Side-chain changes in an antibody Fv modelled against a PrcB C-terminal domain-containing protein

The target is a PrcB C-terminal domain-containing protein from Paracoccaceae, possibly a single domain of it: MRHGPLILGCLLGLAGCSYEIPDFLGREGAGTGAYQLRPDPPPEPVAIPLRDAVVDQGLYGLILRVYGVAPTQGYYAGDLLAENGGEPDAAGVLAYQLVAVPPDVVEAVGPTRTREIEAALFIPALALKKVKTVRITGADQVRTLRLP

The starting Fv, numbered sequentially along each chain, is: VH: DVQLQESGPSLVKPSQTLSLTCSVTGDSITSYYWSWIRKFPGNRLEYMGYVPDNGGAYYNPSLKSRISITRDTSKNQYYLDLNSVTTEDTATYYCANGFLSYWGQGTLVTVSA VL: DIVLTQSPATLSVTPGNSVSLSCRASQSVFIVVHWYQQKSHESPRLLIKAALLRESGIPSRFSGSGSGTDFTLSINSVETEDFGMYFCQQSFGSPKTFGGGTKLEIK

Modelled complex:
């Protein structure tokens, strides 16, 4: 285990993908209630409008790529948040939400290219045994992908 | 299955700190966002804040000068501390996961002298 | 904060009849609205997520619709176990907010 932010999926866009800073003290967060001098935490990630979602057959599983277009410039840290702990539900649905962190201040809308958000996730073949569909929820729509 | 359970005192005096614990089973608190919500008399629900899977915390601006949400990954617990309470903080307090799909049973906390 | 206004505040219904509960947001929240049921002495129970997706284990008589600012929860042929409070909740804007609730009671 190391130091440094082992890149816990967030740099890879994986479900549950945030990095885990070594927390050998056993507590994380903004500290105890007296800590009012700490920098404000980043805004909560929010759902992003979807543009597309595709699966590509990899050698040992599937690569899920999800594309969105944020409402304005300045959104960052695009990610796929897994529902149900990254496990399929009883109907075989594996569900994710496309999110990104909004900017601290209102930004210009800008051209579409400047607002693009992408996240990707590798799903190993073993994890797919009980998966019939992958569902991606964005801010404006739900996209369902059936697996071969 | 994920289960959440609140614990802590049911009575707190004004000006003290309200401290609650949420114990989580069936999932790791390092996997997702974990939230606190409260329900006032009269059925008004207020989202208080969350602790994300990467540390830090988000607090509702209405509470940010008084609230702290922290976690202990070794115990699979996360905590609410609300400072300087008044009788207006009397509510049922719930812990929940980040998607608000799993909720604890709730614990009524009364602030009274 | 994004305000969610639910109407009616109380809805009296005879079991077997169908009802619709309204939730209106003060600004667009796209489809990022969820519906909860809360019975006396219980915690909230997620019914509908993302305006239209029924949560696993929720009876098919519950359905949701809407987008933008206007959302509806429909209960087809209300059963006696359906009486209680219903809340809408948005997770698009920060902070997350809840509606004031609709009480569904027996007529």
């Amino acid at each position: 285990m190391r130091h440094g932010p082992l890149i816990l999926g967030c740099l890879l866009g994986l479900a549950g993908c945030s990095y885990e800073i070594p927390d050998f003290l056993g507590r994380e967060g903004a500290g105890t209630g007296a800590y009012q001098l700490r920098p404000d935490p980043p805004p909560e990630p929010v759902a992003i409008p979807l543009r597309d979602a595709v699966v590509d057959q990899g050698l040992y599983g599937l690569i899920l790529r999800v594309y969105g277009v944020a409402p304005t410039q300045g959104y960052y840290a695009g990610d796929l948040l897994a529902e149900n702990g990254g496990e399929p539900d009883a109907a075989g649905v594996l569900a994710y939400q496309l999110v990104a962190v909004p900017p601290d201040v209102v930004e210009a809308v800008g051209p579409t290219r400047t607002r693009e958000i992408e996240a990707a996730l590798f799903i190993p073949a073993l994890a797919l045994k009980k998966v019939k569909t992958v569902r991606i929820t964005g801010a404006d729509q739900v996209r369902t992908l059936r697996l071969p | 299955d994920v289960q959440l359970q609140e614990s802590g005192p049911s009575l707190v005096k004004p000006s003290q700190t309200l401290s609650l614990t949420c114990s989580v089973t069936g999932d790791s608190i390092t996997s997702y966002y974990w939230s606190w919500i409260r329900k006032f008399p009269g059925n008004r629900l207020e989202y208080m804040g969350y602790v994300p899977d990467n540390g830090g915390a988000y607090y509702n601006p209405s509470l940010k000068s008084r609230i702290s949400i922290t976690r202990d990954t070794s115990k699979n617990q996360y905590y609410l501390d609300l400072n300087s309470v008044t009788t207006e903080d009397t509510a049922t307090y719930y812990c929940a996961n980040g998607f608000l799909s799993y909720w604890g049973q709730g614990t009524l906390v009364t602030v009274s002298a | 904060d994004i305000v969610l206004t639910q109407s009616p505040a109380t809805l009296s219904v005879t079991p077997g009849n169908s009802v619709s509960l309204s939730c209106r947001a003060s600004q667009s929240v796209f489809i990022v609205v969820h519906w909860y049921q809360q019975k006396s002495h219980e915690s909230p129970r997620l019914l509908i997520k993302a305006a239209l997706l029924r949560e696993s284990g929720i009876p098919s008589r519950f359905s949701g619709s809407g987008s933008g600012t206007d959302f509806t929860l429909s209960i087809n042929s209300v059963e006696t176990e359906d009486f209680g409070m219903y809340f809408c909740q948005q997770s698009f804007g920060s902070p997350k907010t809840f509606g004031g609730g609709t009480k569904l009671e027996i007529k």

All structures and binding outcomes described here are computed predictions, and none comes from an assay.

The first variant has methionine in place of light-chain Phe30, a CDR-L1 residue that rests against target Pro49, Ala139 and Asp140. It is about level by the score with its parent, the best design so far, and is not kept. The pose shifts, but methionine reaches the same residues and light-chain Val32 gains contact with target Ala47. A long nonpolar side chain can apparently stand in for the ring.

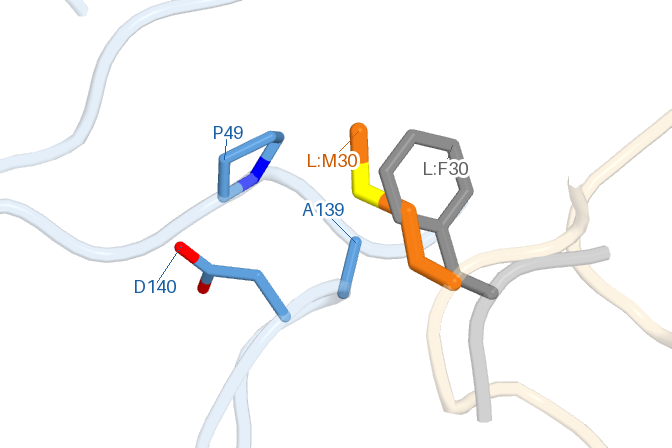
Methionine (orange, new) in place of light-chain Phe30 (gray, old), with target Pro49, Ala139 and Asp140 (blue). Throughout, dashed lines are the polar contacts of just the one model drawn; a bond that most other predictions lack is treated as absent in the text.

The next variant has aspartate in place of light-chain Phe92, which lies against target Ala139 from CDR-L3. The predicted effect is strongly negative. No reliable pose emerges, possibly because a short, charged side chain is poorly suited to covering an alanine methyl group.

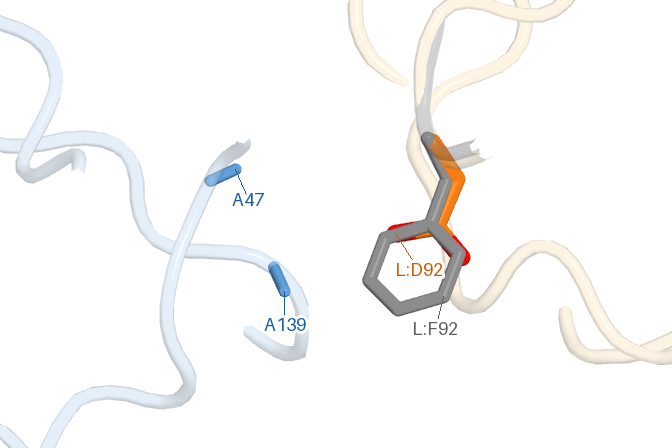
Aspartate in place of light-chain Phe92, overlaid on the parent's pose, with target Ala47 and Ala139.

Alanine in place of light-chain Phe30 trims the side chain that meets target Pro49, Ala139 and Asp140. This variant is predicted to bind much more weakly, and its placement is uncertain. Since methionine is tolerated, the likely problem is lost nonpolar bulk.

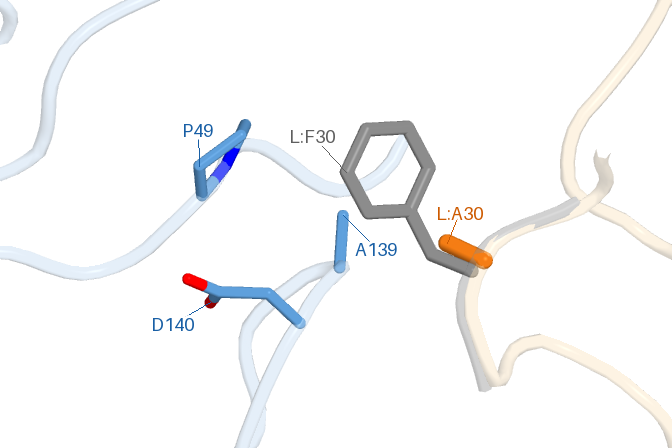
Alanine in place of light-chain Phe30, overlaid on the parent's pose, with target Pro49, Ala139 and Asp140.

One variant combines glycine in place of heavy-chain Tyr32, tryptophan in place of heavy-chain Phe99 and proline in place of light-chain Leu53. Tyr32 hydrogen-bonds to the backbone of target Ala82 and Gly85, Phe99 contacts target Leu81, Ala82, Glu83 and Gln97, and Leu53 meets target Arg135 and Val142. The combination underperforms badly in silico and yields no dependable pose. Lost hydrogen bonding, a larger ring or a constrained backbone could each contribute, and their effects cannot be separated.

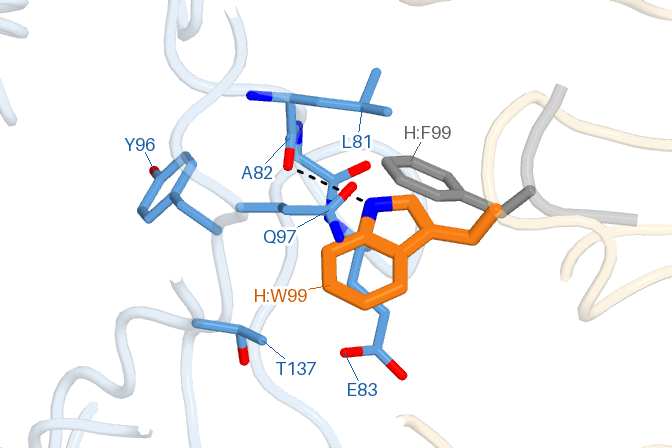
Tryptophan in place of heavy-chain Phe99, with target Leu81, Ala82, Glu83, Tyr96, Gln97 and Thr137.

Leucine in place of light-chain Phe92 puts an aliphatic side chain where the ring meets target Ala139. The variant is far inferior by the score, and the complex cannot be modelled with confidence. Nonpolar character alone seems insufficient here, so the ring's size or flat shape may matter.

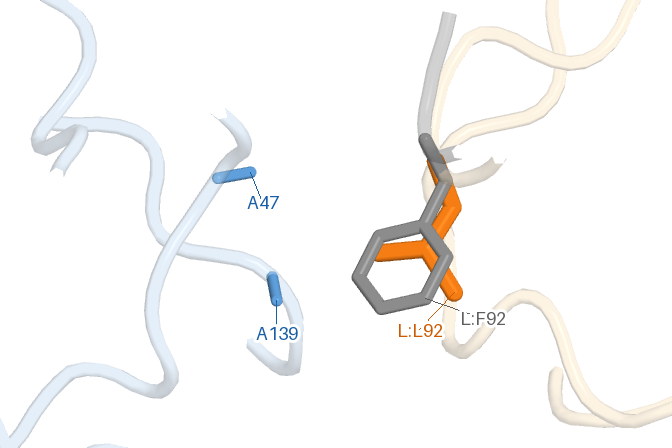
Leucine in place of light-chain Phe92, with target Ala47 and Ala139.

Another variant has tyrosine in place of light-chain Ile31, which forms a backbone-to-backbone hydrogen bond with target Ala139 and sits against Asp140 and Gln141. Predicted binding is much weaker. No clear pose is found; a bulky ring may be hard to accommodate where the two backbones approach so closely.

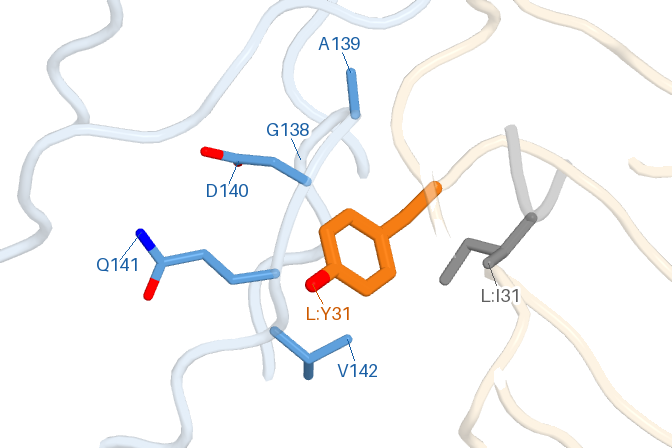
Tyrosine in place of light-chain Ile31, with target Gly138, Ala139, Asp140, Gln141 and Val142.

Glycine in place of heavy-chain Phe99 removes the CDR-H3 ring that lies across target Leu81, Ala82, Glu83 and Gln97. The change has a large negative predicted effect and leaves the pose unresolved. It probably empties a well-packed part of the interface and may also loosen the loop.

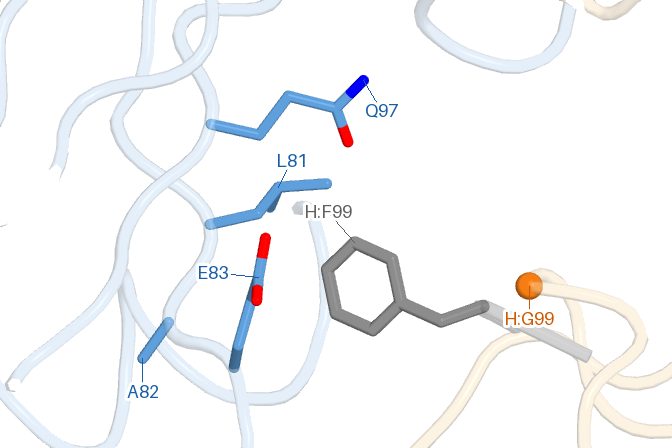
Glycine in place of heavy-chain Phe99, with target Leu81, Ala82, Glu83 and Gln97.

Further along CDR-H3, a variant has phenylalanine in place of heavy-chain Ser101, which makes no consistent contact with the target. It is predicted to bind more tightly and becomes the parent. The pose adjusts and the new ring settles against target Glu83. It plausibly covers the nonpolar stem of the glutamate, a surface that serine leaves unused.

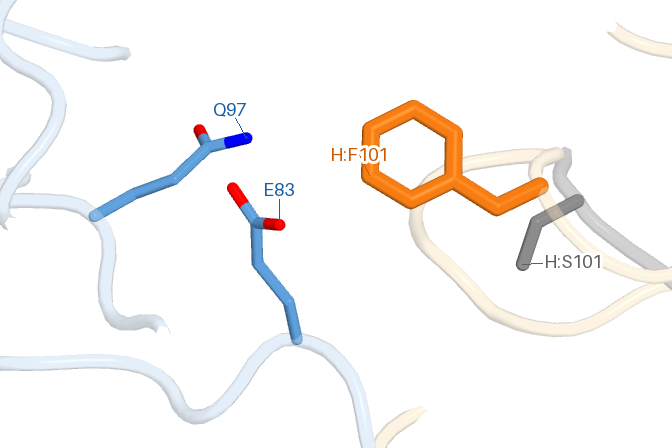
Phenylalanine in place of heavy-chain Ser101, with target Glu83 and Gln97.

In CDR-L2, tyrosine in place of light-chain Leu53 alters the contact with target Arg135 and Val142. The variant underperforms the parent by a wide margin in silico. In a shifted pose, tyrosine still meets Val142 but no longer Arg135, suggesting that the ring fits these strand residues less well than a compact aliphatic group.

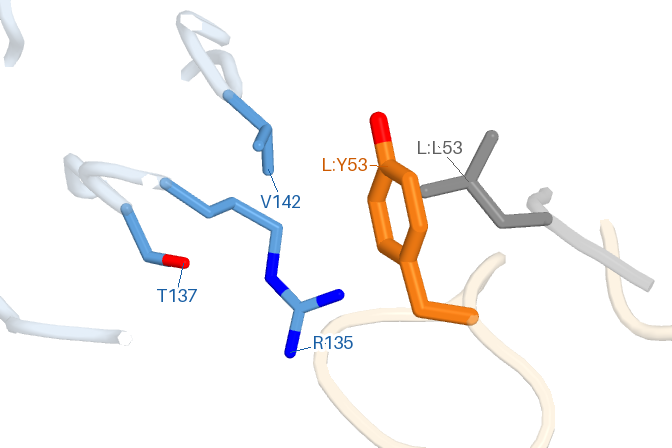
Tyrosine in place of light-chain Leu53, with target Arg135, Thr137 and Val142.

Arginine in place of heavy-chain Phe101 exchanges the ring lying on target Glu83 for a positive charge. The predicted effect is strongly negative, and no trustworthy pose results. Opposite charge evidently does not guarantee a useful pairing. Glu83 already forms a salt bridge with light-chain Lys49 in the starting design, and may be better served here by nonpolar packing.

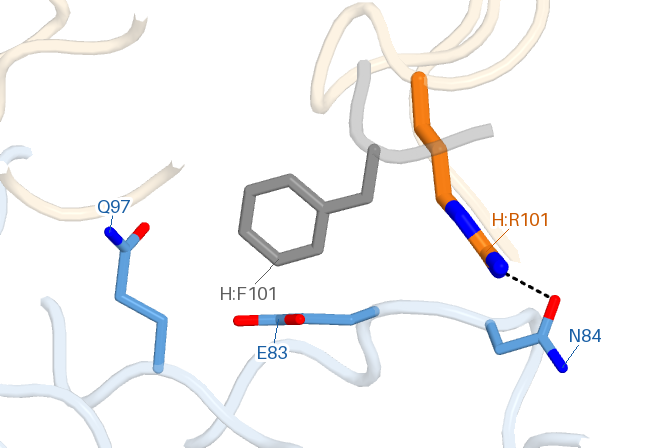
Arginine in place of heavy-chain Phe101, with target Glu83, Asn84 and Gln97.

Glycine in place of heavy-chain Phe99 is now tested alongside Phe101, again removing the contacts with target Leu81, Ala82, Glu83 and Gln97. The variant is far inferior by the score and lacks a settled pose. The ring at position 101 appears unable to substitute for the one at 99.

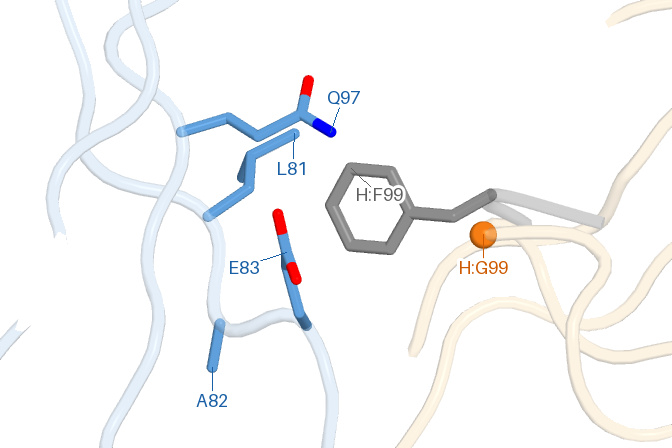
Glycine in place of heavy-chain Phe99, overlaid on the parent's pose, with target Leu81, Ala82, Glu83 and Gln97.

With valine in place of light-chain Phe92, a small branched side chain replaces the ring beside target Ala139. This variant is predicted to bind much more weakly. The pose moves, valine only grazes target Val46, and heavy-chain Phe99 loses contact with target Ala82. Together with aspartate and leucine, this suggests that the full ring helps to seat the Fv.

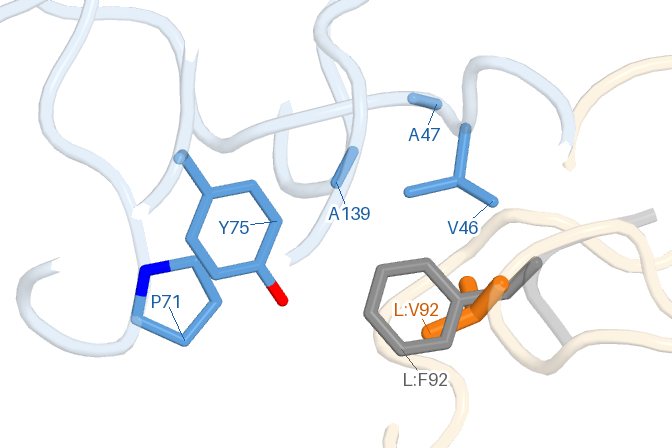
Valine in place of light-chain Phe92, with target Val46, Ala47, Pro71, Tyr75 and Ala139.

A further variant has methionine in place of light-chain Val32, a CDR-L1 residue touching target Ala139. It outperforms the parent in silico and is carried forward. Methionine retains Ala139 and extends to target Ala47 and Thr137, although the pose shifts and heavy-chain Phe99 no longer meets target Ala82. The longer, flexible side chain probably fills space among these small residues that valine leaves open.

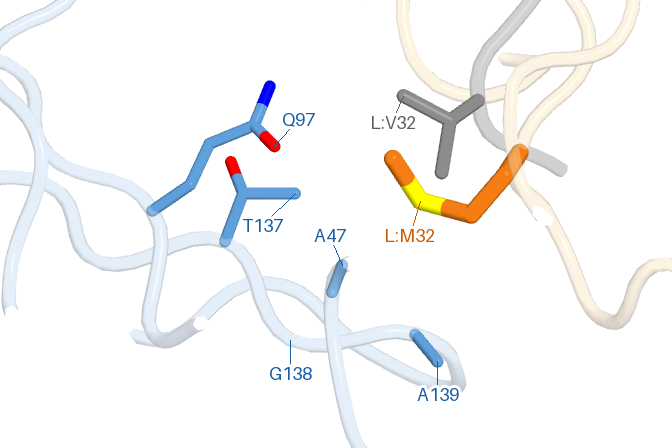
Methionine in place of light-chain Val32, with target Ala47, Gln97, Thr137, Gly138 and Ala139.

The next variant combines arginine in place of heavy-chain Ser31, serine in place of heavy-chain Gly56 and valine in place of light-chain Leu53. Neither heavy-chain residue contacts the target consistently, while Leu53 lies against target Arg135 and Val142. The predicted effect is positive, and all three changes enter the parent. Arg31 just brushes target Gly85, Ser56 makes no lasting contact, and Val53 keeps leucine's partners. These contacts do not explain the gain, and no single change can be credited.

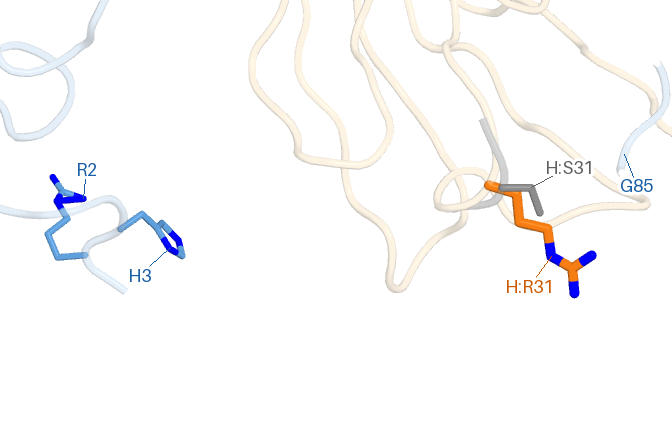
Arginine in place of heavy-chain Ser31, with target Arg2, His3 and Gly85.

Tyrosine in place of heavy-chain Ser56 enlarges a CDR-H2 residue that has no stable target partner. Predicted binding is essentially unchanged, and the parent is retained. The ring meets target Pro41 and Pro42, while heavy-chain Lys64 gains a salt bridge with target Asp40 and heavy-chain Tyr102 contacts target Asn84. These additions bring no net benefit, perhaps because they involve exposed loop residues.

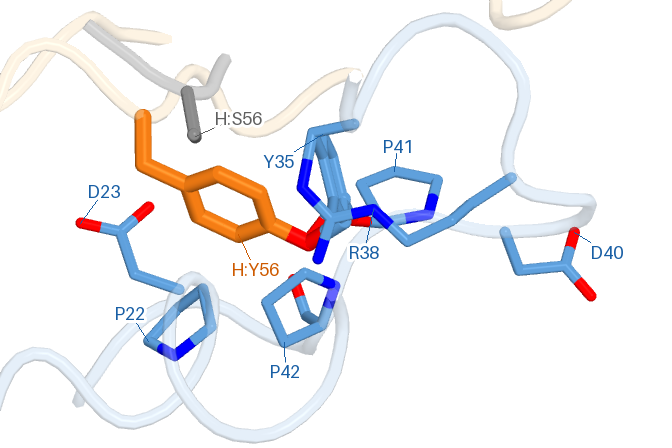
Tyrosine in place of heavy-chain Ser56, with target Pro22, Asp23, Tyr35, Arg38, Asp40, Pro41 and Pro42.

Another combination has tryptophan in place of heavy-chain Phe99, tyrosine in place of light-chain Phe30 and arginine in place of light-chain Ser56. On the target, Phe99 touches Leu81, Glu83 and Gln97, Phe30 touches Pro49, Ala139 and Asp140, and Ser56 touches Asp89. The variant is inferior by the score and is set aside. Both new rings keep the old partners, with Trp99 adding packing and a hydrogen bond to the backbone of target Ala82, and Tyr30 adding target Pro71. Arg56 meets target Ala90 instead of Asp89, and light-chain Val53 loses target Arg135. The losses may outweigh the gains, but the responsible change is not isolated.

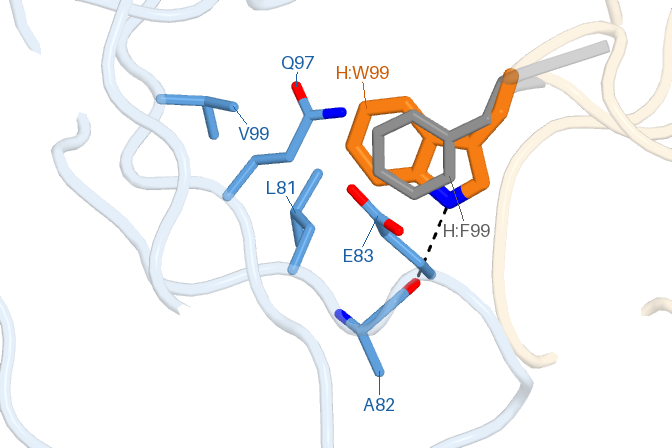
Tryptophan in place of heavy-chain Phe99, with target Leu81, Ala82, Glu83, Gln97 and Val99.

The best design overall carries heavy-chain Arg31, Ser56 and Phe101 with light-chain Met32 and Val53. It is predicted to bind much more tightly than the starting Fv, with a confidently modelled interface. Its sequence is: VH: DVQLQESGPSLVKPSQTLSLTCSVTGDSITRYYWSWIRKFPGNRLEYMGYVPDNGSAYYNPSLKSRISITRDTSKNQYYLDLNSVTTEDTATYYCANGFLFYWGQGTLVTVSA VL: DIVLTQSPATLSVTPGNSVSLSCRASQSVFIMVHWYQQKSHESPRLLIKAALVRESGIPSRFSGSGSGTDFTLSINSVETEDFGMYFCQQSFGSPKTFGGGTKLEIK

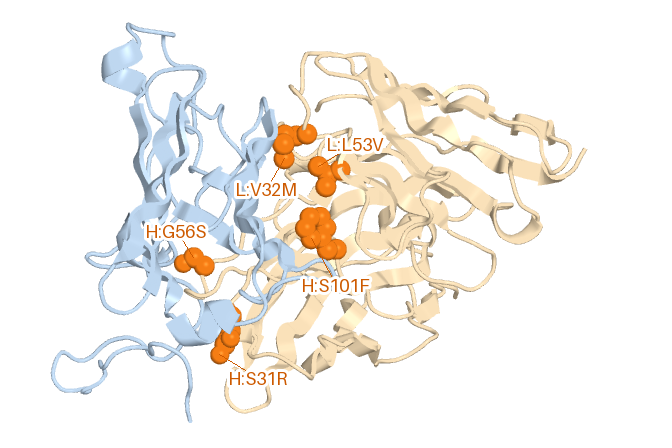
The whole final complex, with the target in pale blue, the Fv in pale orange and side chains that differ from the start as orange spheres.

The predictions favor close nonpolar packing on two parts of this target. Around target Ala139, they favor phenylalanine at light-chain 92, a large nonpolar residue such as phenylalanine or methionine at light-chain 30, and methionine at light-chain 32. Isoleucine is preferred to tyrosine at light-chain 31, where the backbones pair, and leucine or valine suits light-chain 53 against target Arg135 and Val142. Around target Leu81, Glu83 and Gln97, they favor phenylalanine at heavy-chain 99 and 101.

Other modelled contacts support these regions, though none is tested alone. Light-chain Lys49 and Lys96 form salt bridges with target Glu83 and Glu44, respectively. Heavy-chain Tyr32, Tyr47 and Tyr102 hydrogen-bond to target Gly85, Glu44 and Asn84, respectively, and heavy-chain Tyr33, Tyr50 and Tyr58 lie along target Pro43 to Pro45.

The predictions disfavor small side chains at light-chain 30 and heavy-chain 99, loss of the ring at light-chain 92, tyrosine at light-chain 31 or 53, and charge in place of the ring at light-chain 92 or heavy-chain 101. Extra contact with the target loop around Pro41 brings no evident predicted gain.